Target, a DUF1311 domain-containing protein from Duganella: MLAGLCAMQLGLAVAAESPALTDADRSAVKLGIRRDFLTAVSGACGRKFPEHASTYDSAVQAWRKTNEVRLKQADVLMVSRTSSDDARVMGPLLEEEKRTLQDWQTNKLGISQQKAPSMADCDKLYASLATLP

Starting design, a 67-residue minibinder: MVEELEREFEEVERELEEAMRKRGRELGFREFIVSLADFFADSGLSPEDVIIQLIEFMKRLKKAVEA

Modelled complex:
């Protein structure tokens, strides 16, 4: 009986935390992570191969424009969901999106992620954004 | 080069923490930032490129918090 009351008190303390993410919220967070990946690789590719930098950037910007409503939702979530409990929820979403992007690069594009991308890798990746799952 | 980027990272991190604090929010996702860094490294990015992108991530977040 007393142990049950202690569990209920701890449950009430947990209930004061941020609301659970909906399926739509989780999807938006993963899309924001995808933006971070595409932006990171575009920057890295553009610094290494400057003559192609505008091509990589243009591809990213077009992709961001197509997804802008959902990306704004992702930004709102990142600003509003900054607690340690939110971070525990966000970590698995990062791992899920990482795996999706790794599989896409390996299985669809034939790109190895164990090395810095070559110019051919960079070019193929940014020509292939329509094939993202 | 890396040392300058590391100094900028630390400065931006402090600015983000202060921006969050002014809004009464905690910066509880430091582990997420570490995981994001690992993701960029696992994508083949150099240490310099990883730091550059983390700085850009934090600047974007700071701008959104201050809006």
């Amino acid at each position: 009986m007393l142990a049950g009351l202690c569990a209920m008190q701890l449950g009430l303390a947990v209930a004061a935390e941020s609301p659970a993410l909906t399926d739509a919220d989780r999807s938006a967070v993963k899309l924001g992570i995808r933006r971070d990946f595409l932006t990171a690789v575009s920057g890295a590719c553009g610094r290494k191969f400057p003559e192609h930098a505008s091509t990589y950037d243009s591809a990213v910007q077009a992709w961001r424009k197509t997804n802008e409503v959902r990306l704004k939702q992702a930004d709102v979530l990142m600003v509003s969901r900054t607690s340690s409990d939110d971070a525990r929820v966000m970590g698995p979403l990062l791992e899920e999106e990482k795996r999706t992007l790794q599989d896409w690069q390996t299985n669809k594009l034939g790109i190895s992620q164990q090395k810095a991308p070559s110019m051919a890798d960079c070019d193929k990746l940014y020509a292939s954004l329509a094939t993202l799952p | 080069m890396v040392e300058e980027l590391e100094r900028e990272f630390e400065e931006v991190e402090r600015e983000l923490e202060e921006a969050m604090r002014k809004r009464g929010r905690e910066l509880g996702f430091r582990e997420f930032i570490v995981s994001l860094a690992d993701f960029f490294a696992d994508s083949g990015l150099s240490p310099e490129d990883v730091i550059i992108q983390l700085i850009e991530f934090m600047k974007r977040l700071k701008k959104a918090v201050e809006a």

The site is mostly helical. The binder's second helix lies against a hydrophobic patch that includes target Phe37, Met90, Leu94 and Leu101, and its third runs past target Arg47, Ala40, Asp36 and Val79. The turn leading into the second helix meets a target loop at Thr82.

Every structure and binding outcome here is computed, not measured. All substitutions are in the binder, and each variant is built on and compared with the running best, initially the starting design.

## Variant 1

Leucine 36 to lysine, isoleucine 52 to arginine and alanine 64 to valine together underperform in silico. Lys36 still touches target Leu94 and adds a salt bridge to target Asp36, while Val64 reaches target Asp75 and Val79. However, Lys36 brings charge into hydrophobic surroundings, and Arg52 sits near the like-charged target Arg47. Either could outweigh the gains.

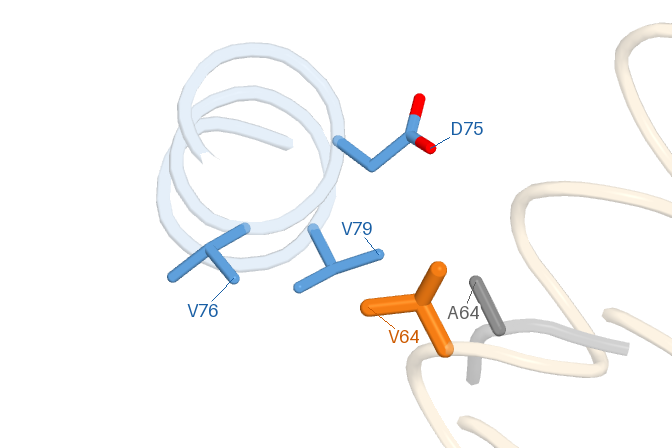
Alanine 64 to valine near target Asp75 and Val79, with the old side chain gray, the new one orange and target residues blue. Each close-up shows one of several predicted models, with close polar atoms joined by dashes; the text follows the consensus of the predictions, so the two can differ.

## Variant 2

Glutamate 26 to methionine with leucine 36 to alanine is predicted to destabilize the complex severely. No reliable binding arrangement emerges. Previously, the backbone of Glu26 bonded to target Thr82 and Leu36 rested on target Leu94. Alanine may leave a cavity there, but the two effects cannot be separated.

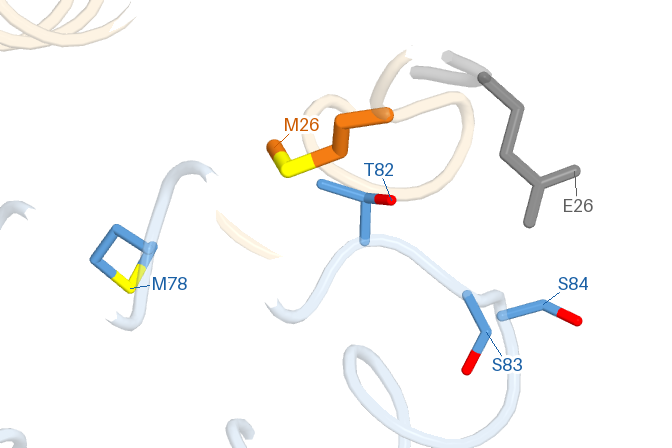
Glutamate 26 to methionine near target Thr82 and Ser83.

## Variant 3

Arginine 25 to asparagine, phenylalanine 32 to isoleucine and glutamine 53 to methionine underperform badly in silico. Asn25 keeps the hydrogen bond to the backbone of target Val79 but loses the packing. Ile32 retains target Met78 and gains Ala87, yet gives up Ile33, Met90 and Leu94, suggesting that it cannot fill the ring's space. Met53 loses target Thr39.

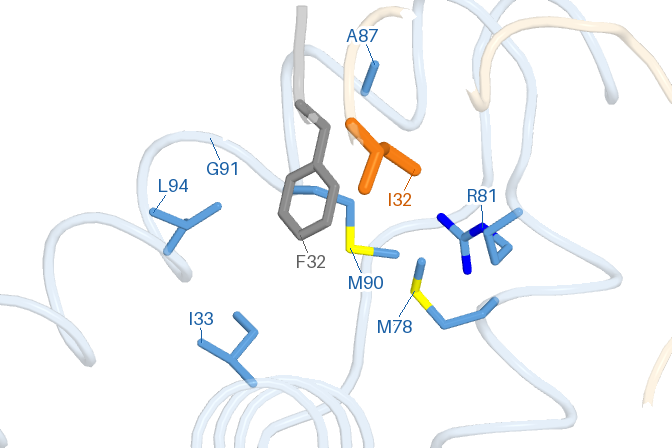
Phenylalanine 32 to isoleucine among target Ile33, Met78, Met90 and Leu94.

## Variant 4

A large destabilization is predicted for arginine 25 to valine with glutamine 53 to methionine. Val25 exchanges its contacts with target Val79 for packing against Thr82. Met53 again touches target Ala40 but not Thr39. Its presence in both this variant and the previous one suggests that the polar glutamine matters, although neither isolates it.

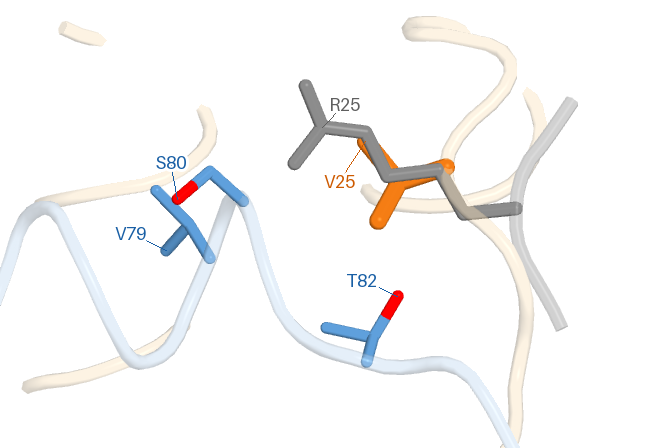
Arginine 25 to valine near target Val79 and Thr82.

## Variant 5

Serine 43 to leucine, leucine 61 to phenylalanine and alanine 64 to valine are predicted to stabilize the complex. Where serine only grazed the surface, Leu43 nestles against target Phe37, Lys98, Leu101 and Gln102. Phe61 adds target Thr82 to its contacts with Met78 and Val79, and Val64 meets target Asp75 and Val79. Burying more nonpolar surface is the likely benefit. All three substitutions are carried forward in the new running best.

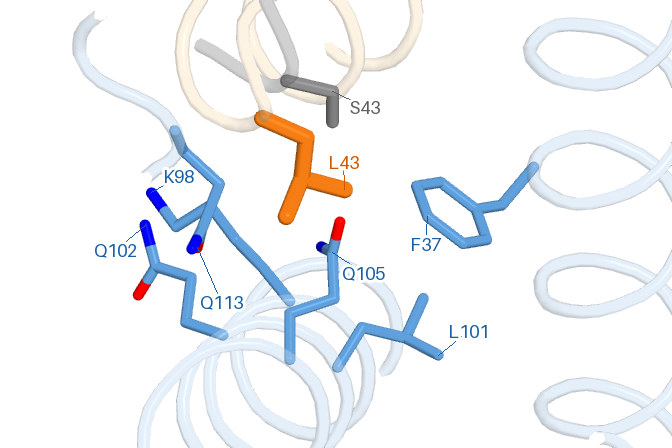
Serine 43 to leucine among target Phe37, Lys98, Leu101 and Gln102.

## Variant 6

With glycine 28 to threonine, leucine 45 to tryptophan and phenylalanine 61 to leucine, the design greatly underperforms in silico. The complex cannot be modelled with confidence. Gly28 had made a backbone hydrogen bond with target Thr82, Leu45 had covered target Ala40, and Phe61 had lain on target Met78, Val79 and Thr82. Leucine 61 worked in the starting model, so crowding at 28 or 45 seems the likelier cause.

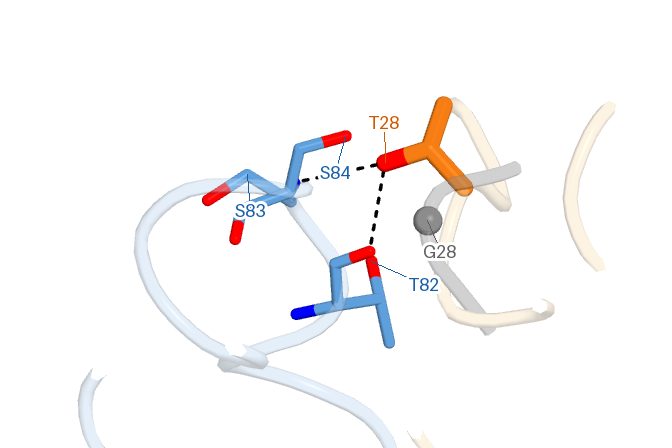
Glycine 28 to threonine near target Thr82, Ser83 and Ser84.

## Variant 7

Glutamate 26 to serine, aspartate 49 to tryptophan and isoleucine 52 to tyrosine are predicted to destabilize the complex strongly. Ser26 preserves the backbone bond to target Thr82. Trp49 spreads over target Gly43, Ala44 and Arg47 and bonds to the Ala40 backbone, but forfeits the salt bridge to Arg47. Tyr52 lets go of that arginine too. Extra bulk seems a poor substitute for complementary charge.

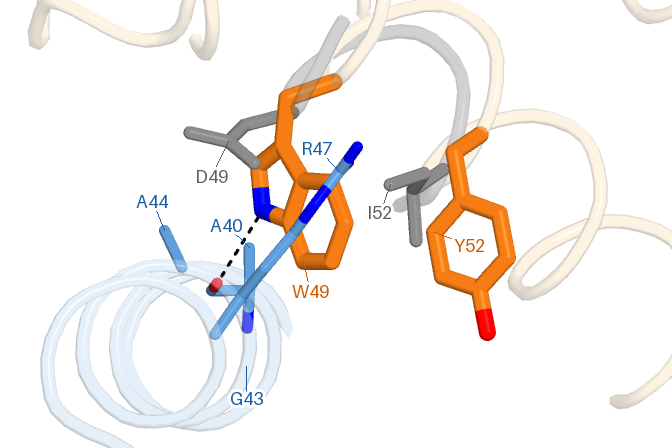
Aspartate 49 to tryptophan and isoleucine 52 to tyrosine near target Ala44 and Arg47.

## Variant 8

Phenylalanine 39 to valine with aspartate 49 to glutamate underperforms in silico. The ring spanned target Ile33, Phe37, Leu94, Lys98 and Leu101, whereas valine reaches only Leu94 and Lys98. Glu49 keeps its negative charge but loses the salt bridge to target Arg47, perhaps because the longer side chain misplaces the carboxylate. Both losses may contribute.

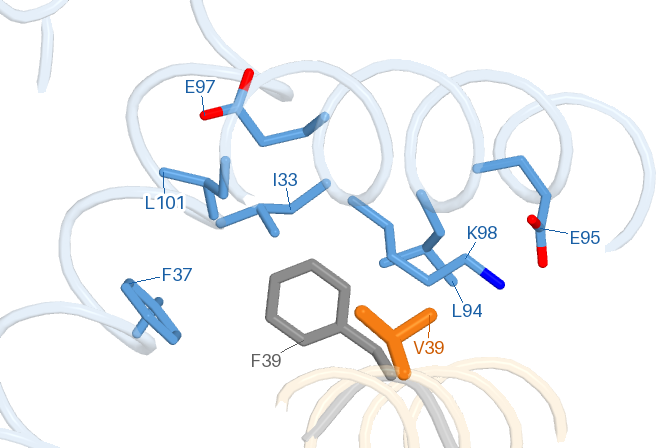
Phenylalanine 39 to valine among target Ile33, Phe37, Leu94 and Leu101.

## Variant 9

Destabilization is predicted for serine 35 to threonine with phenylalanine 40 to tyrosine. Position 35 stays in marginal contact with target Leu94. Phe40 packed against target Asp36 and Ala40, but Tyr40 only brushes them, possibly because its hydroxyl does not fit. Farther away, binder Met20, Glu26 and Gly28 lose contacts with target Thr82, suggesting that the binder shifts.

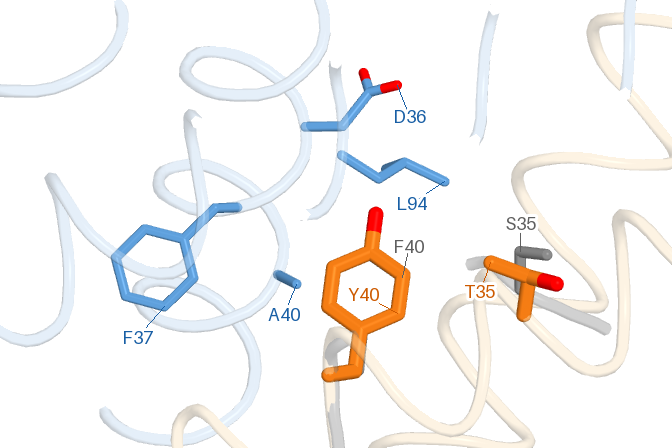
Phenylalanine 40 to tyrosine and serine 35 to threonine near target Asp36, Ala40 and Leu94.

## Variant 10

Glycine 28 to threonine and phenylalanine 32 to tryptophan together underperform in silico. Trp32 keeps target Met78, Met90 and Leu94 and adds Ile33. Thr28 bonds to the backbone of target Thr82 and Ser83, but the backbone-to-backbone bonds from binder positions 28 and 29 to Thr82 disappear. A side chain at 28 may hold the two chains apart, although tryptophan could also be responsible.

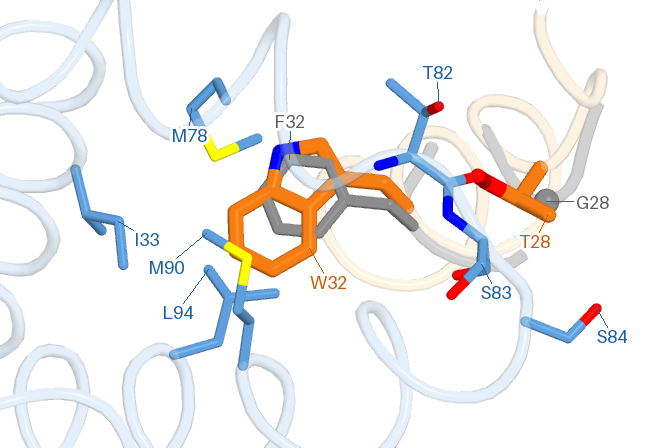
Phenylalanine 32 to tryptophan and glycine 28 to threonine near target Met78, Thr82, Ser83 and Met90.

## Variant 11

Arginine 25 to lysine with glutamate 31 to glycine leaves predicted stability about the same. Lysine, also long and positive, reproduces arginine's hydrogen bond and packing with target Val79. Glu31 had only skimmed target Ser84, Ala87 and Arg88, so its removal costs little contact. Binder Glu26 loses its bond to target Thr82 without evident penalty. The running best stays.

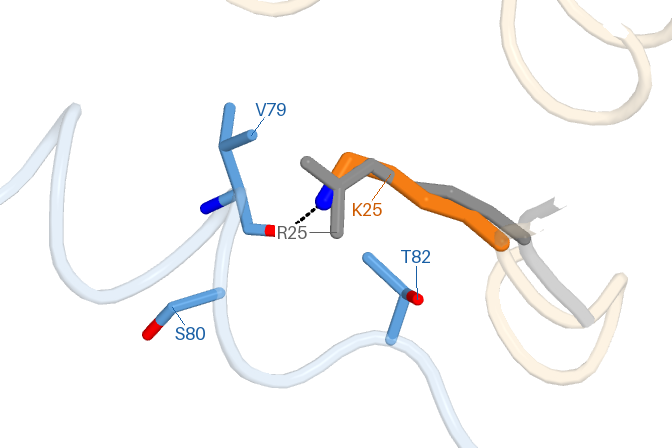
Arginine 25 to lysine near target Val79 and Thr82.

## Variant 12

In silico, arginine 25 to glutamine with valine 65 to isoleucine performs on a par with the running best, and neither is kept. Gln25 retains the bond to the backbone of target Val79 and adds one to Thr82. Ile65 touches target Val79 just as valine did. Positive charge at 25 appears dispensable.

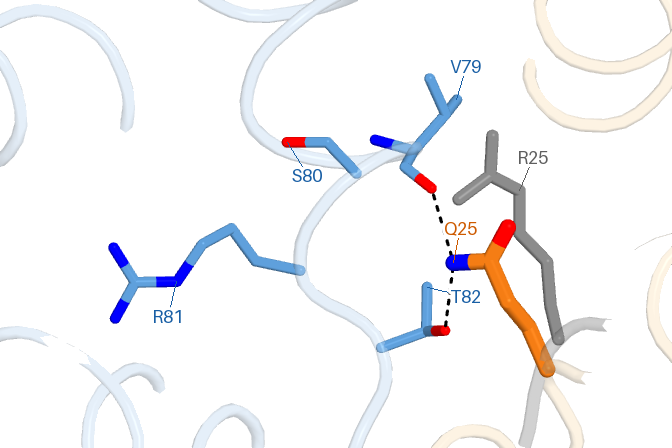
Arginine 25 to glutamine near target Val79 and Thr82.

## Variant 13

Arginine 25 to leucine with isoleucine 52 to arginine outperforms the running best in silico. Leu25 loses the hydrogen bond to target Val79 and makes only glancing contact. Arg52 packs against target Arg47, as isoleucine did, despite their like charges. Binder Glu31 gains packing and a hydrogen bond with target Ser84, but the contacts do not clearly explain the improvement.

Both substitutions are carried forward. With Arg52 and Val64 now accepted, Lys36 becomes the main suspect in variant 1.

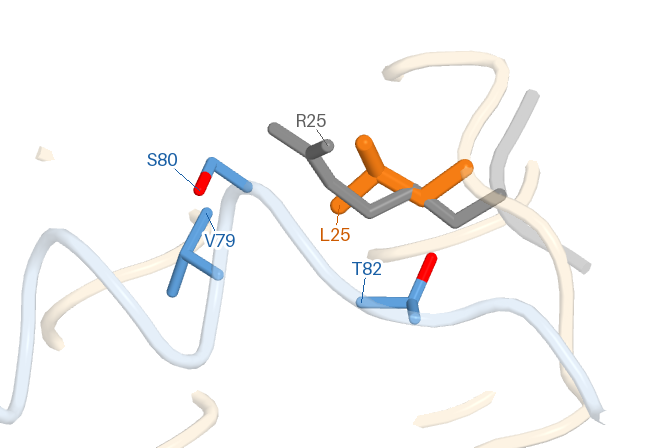
Arginine 25 to leucine near target Val79 and Thr82.

## Variant 14

Methionine 20 to tyrosine and leucine 27 to tyrosine are predicted to destabilize the complex. Tyr20 maintains packing with target Thr82 and adds a bond to the Val79 backbone. Tyr27, like leucine, scarcely reaches target Thr82. Binder Glu31 shifts its packing from target Ser84 to Ala87, but these small changes leave the result unexplained.

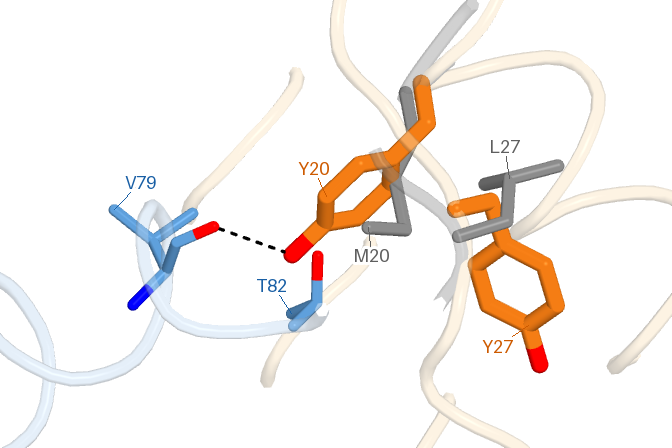
Methionine 20 to tyrosine and leucine 27 to tyrosine near target Val79 and Thr82.

## Variant 15

The combination of glutamate 31 to arginine, phenylalanine 32 to leucine and leucine 45 to phenylalanine underperforms in silico. Arg31 leaves target Ser84 for Ala87. Leu32 keeps target Met90 and gains Thr82 but loses Met78 and Leu94, and the backbone bonds from binder Glu26 and Phe29 to target Thr82 vanish. Phe45 adds target Phe37 and Val41, apparently too little to compensate.

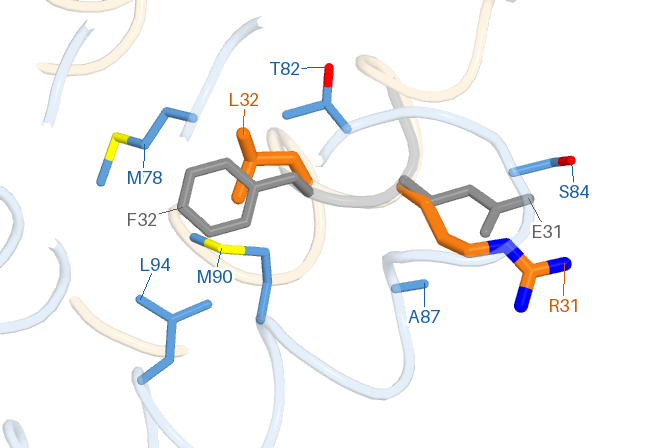
Phenylalanine 32 to leucine and glutamate 31 to arginine near target Met78, Ser84, Met90 and Leu94.

## Variant 16

Glutamate 26 to serine, glycine 28 to glutamine and arginine 52 to phenylalanine give a less stable predicted complex. Phe52 still lies against target Arg47, now without charge repulsion. However, positions 26 and 28 lose their backbone bonds to target Thr82, and Gln28 packs against target Ser83 and Ser84 while binder Glu31 loses Ser84. Again, a side chain at 28 may obstruct close approach.

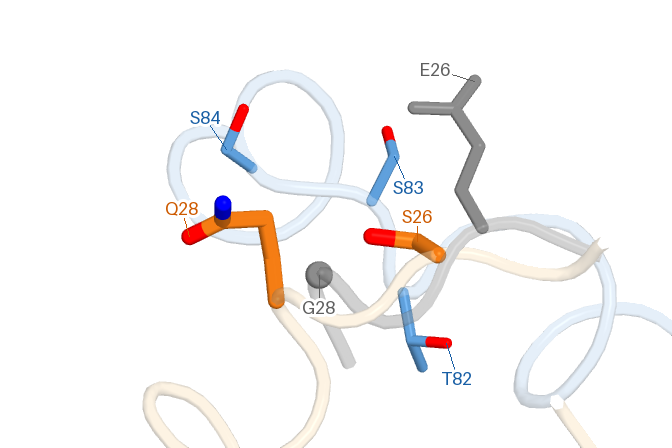
Glycine 28 to glutamine and glutamate 26 to serine near target Thr82, Ser83 and Ser84.

## Variant 17

Phenylalanine 9 to tyrosine, isoleucine 33 to leucine and leucine 43 to phenylalanine make no appreciable difference in silico. Binder positions 9 and 33 have no consistent target contact before or after. Phe43 meets target Phe37, Lys98, Leu101 and Gln102 just as leucine did, suggesting that this pocket accepts either hydrophobic shape. None is kept.

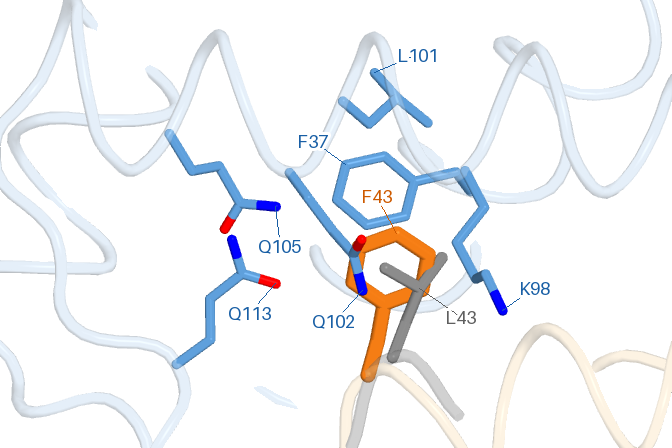
Leucine 43 to phenylalanine among target Phe37, Lys98, Leu101 and Gln102.

## What the predictions favor

The overall best is variant 13, which carries Leu25, Leu43, Arg52, Phe61 and Val64. It far outperforms the starting design in silico, with a confidently modelled interface.

Final sequence: MVEELEREFEEVERELEEAMRKRGLELGFREFIVSLADFFADLGLSPEDVIRQLIEFMKRFKKVVEA

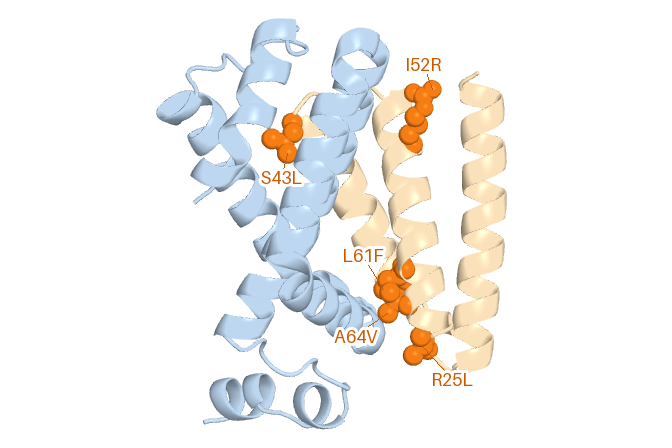
The final complex, with the target pale blue, the binder pale orange and side chains that differ from the start as orange spheres.

Because substitutions come in groups, preferences at individual positions remain inferences. The predictions favor a hydrophobic second helix, with phenylalanine at binder positions 32, 39 and 40, and leucine or phenylalanine at 43, covering the target surface around Phe37, Ala40, Met90, Leu94 and Leu101. Leucine is the safest choice at binder positions 36 and 45. On the third helix, Phe61 and Val64 supply nonpolar cover for target Val79.

Around this core, the models favor glycine at binder position 28, allowing backbone pairing with target Thr82, and a polar Gln53 beside target Thr39 and Ala40. Binder Asp49 pairs with target Arg47. Binder Asp42 and Arg60, never varied, complement target Lys98 and Asp36 respectively. Position 25 tolerates several chemistries, and 52 accepts isoleucine or arginine.

The predictions argue against shrinking the rings at 32 and 39, adding a hydroxyl at 40, placing charge at 36, giving 28 a side chain, or giving up the salt bridge at 49 for added bulk.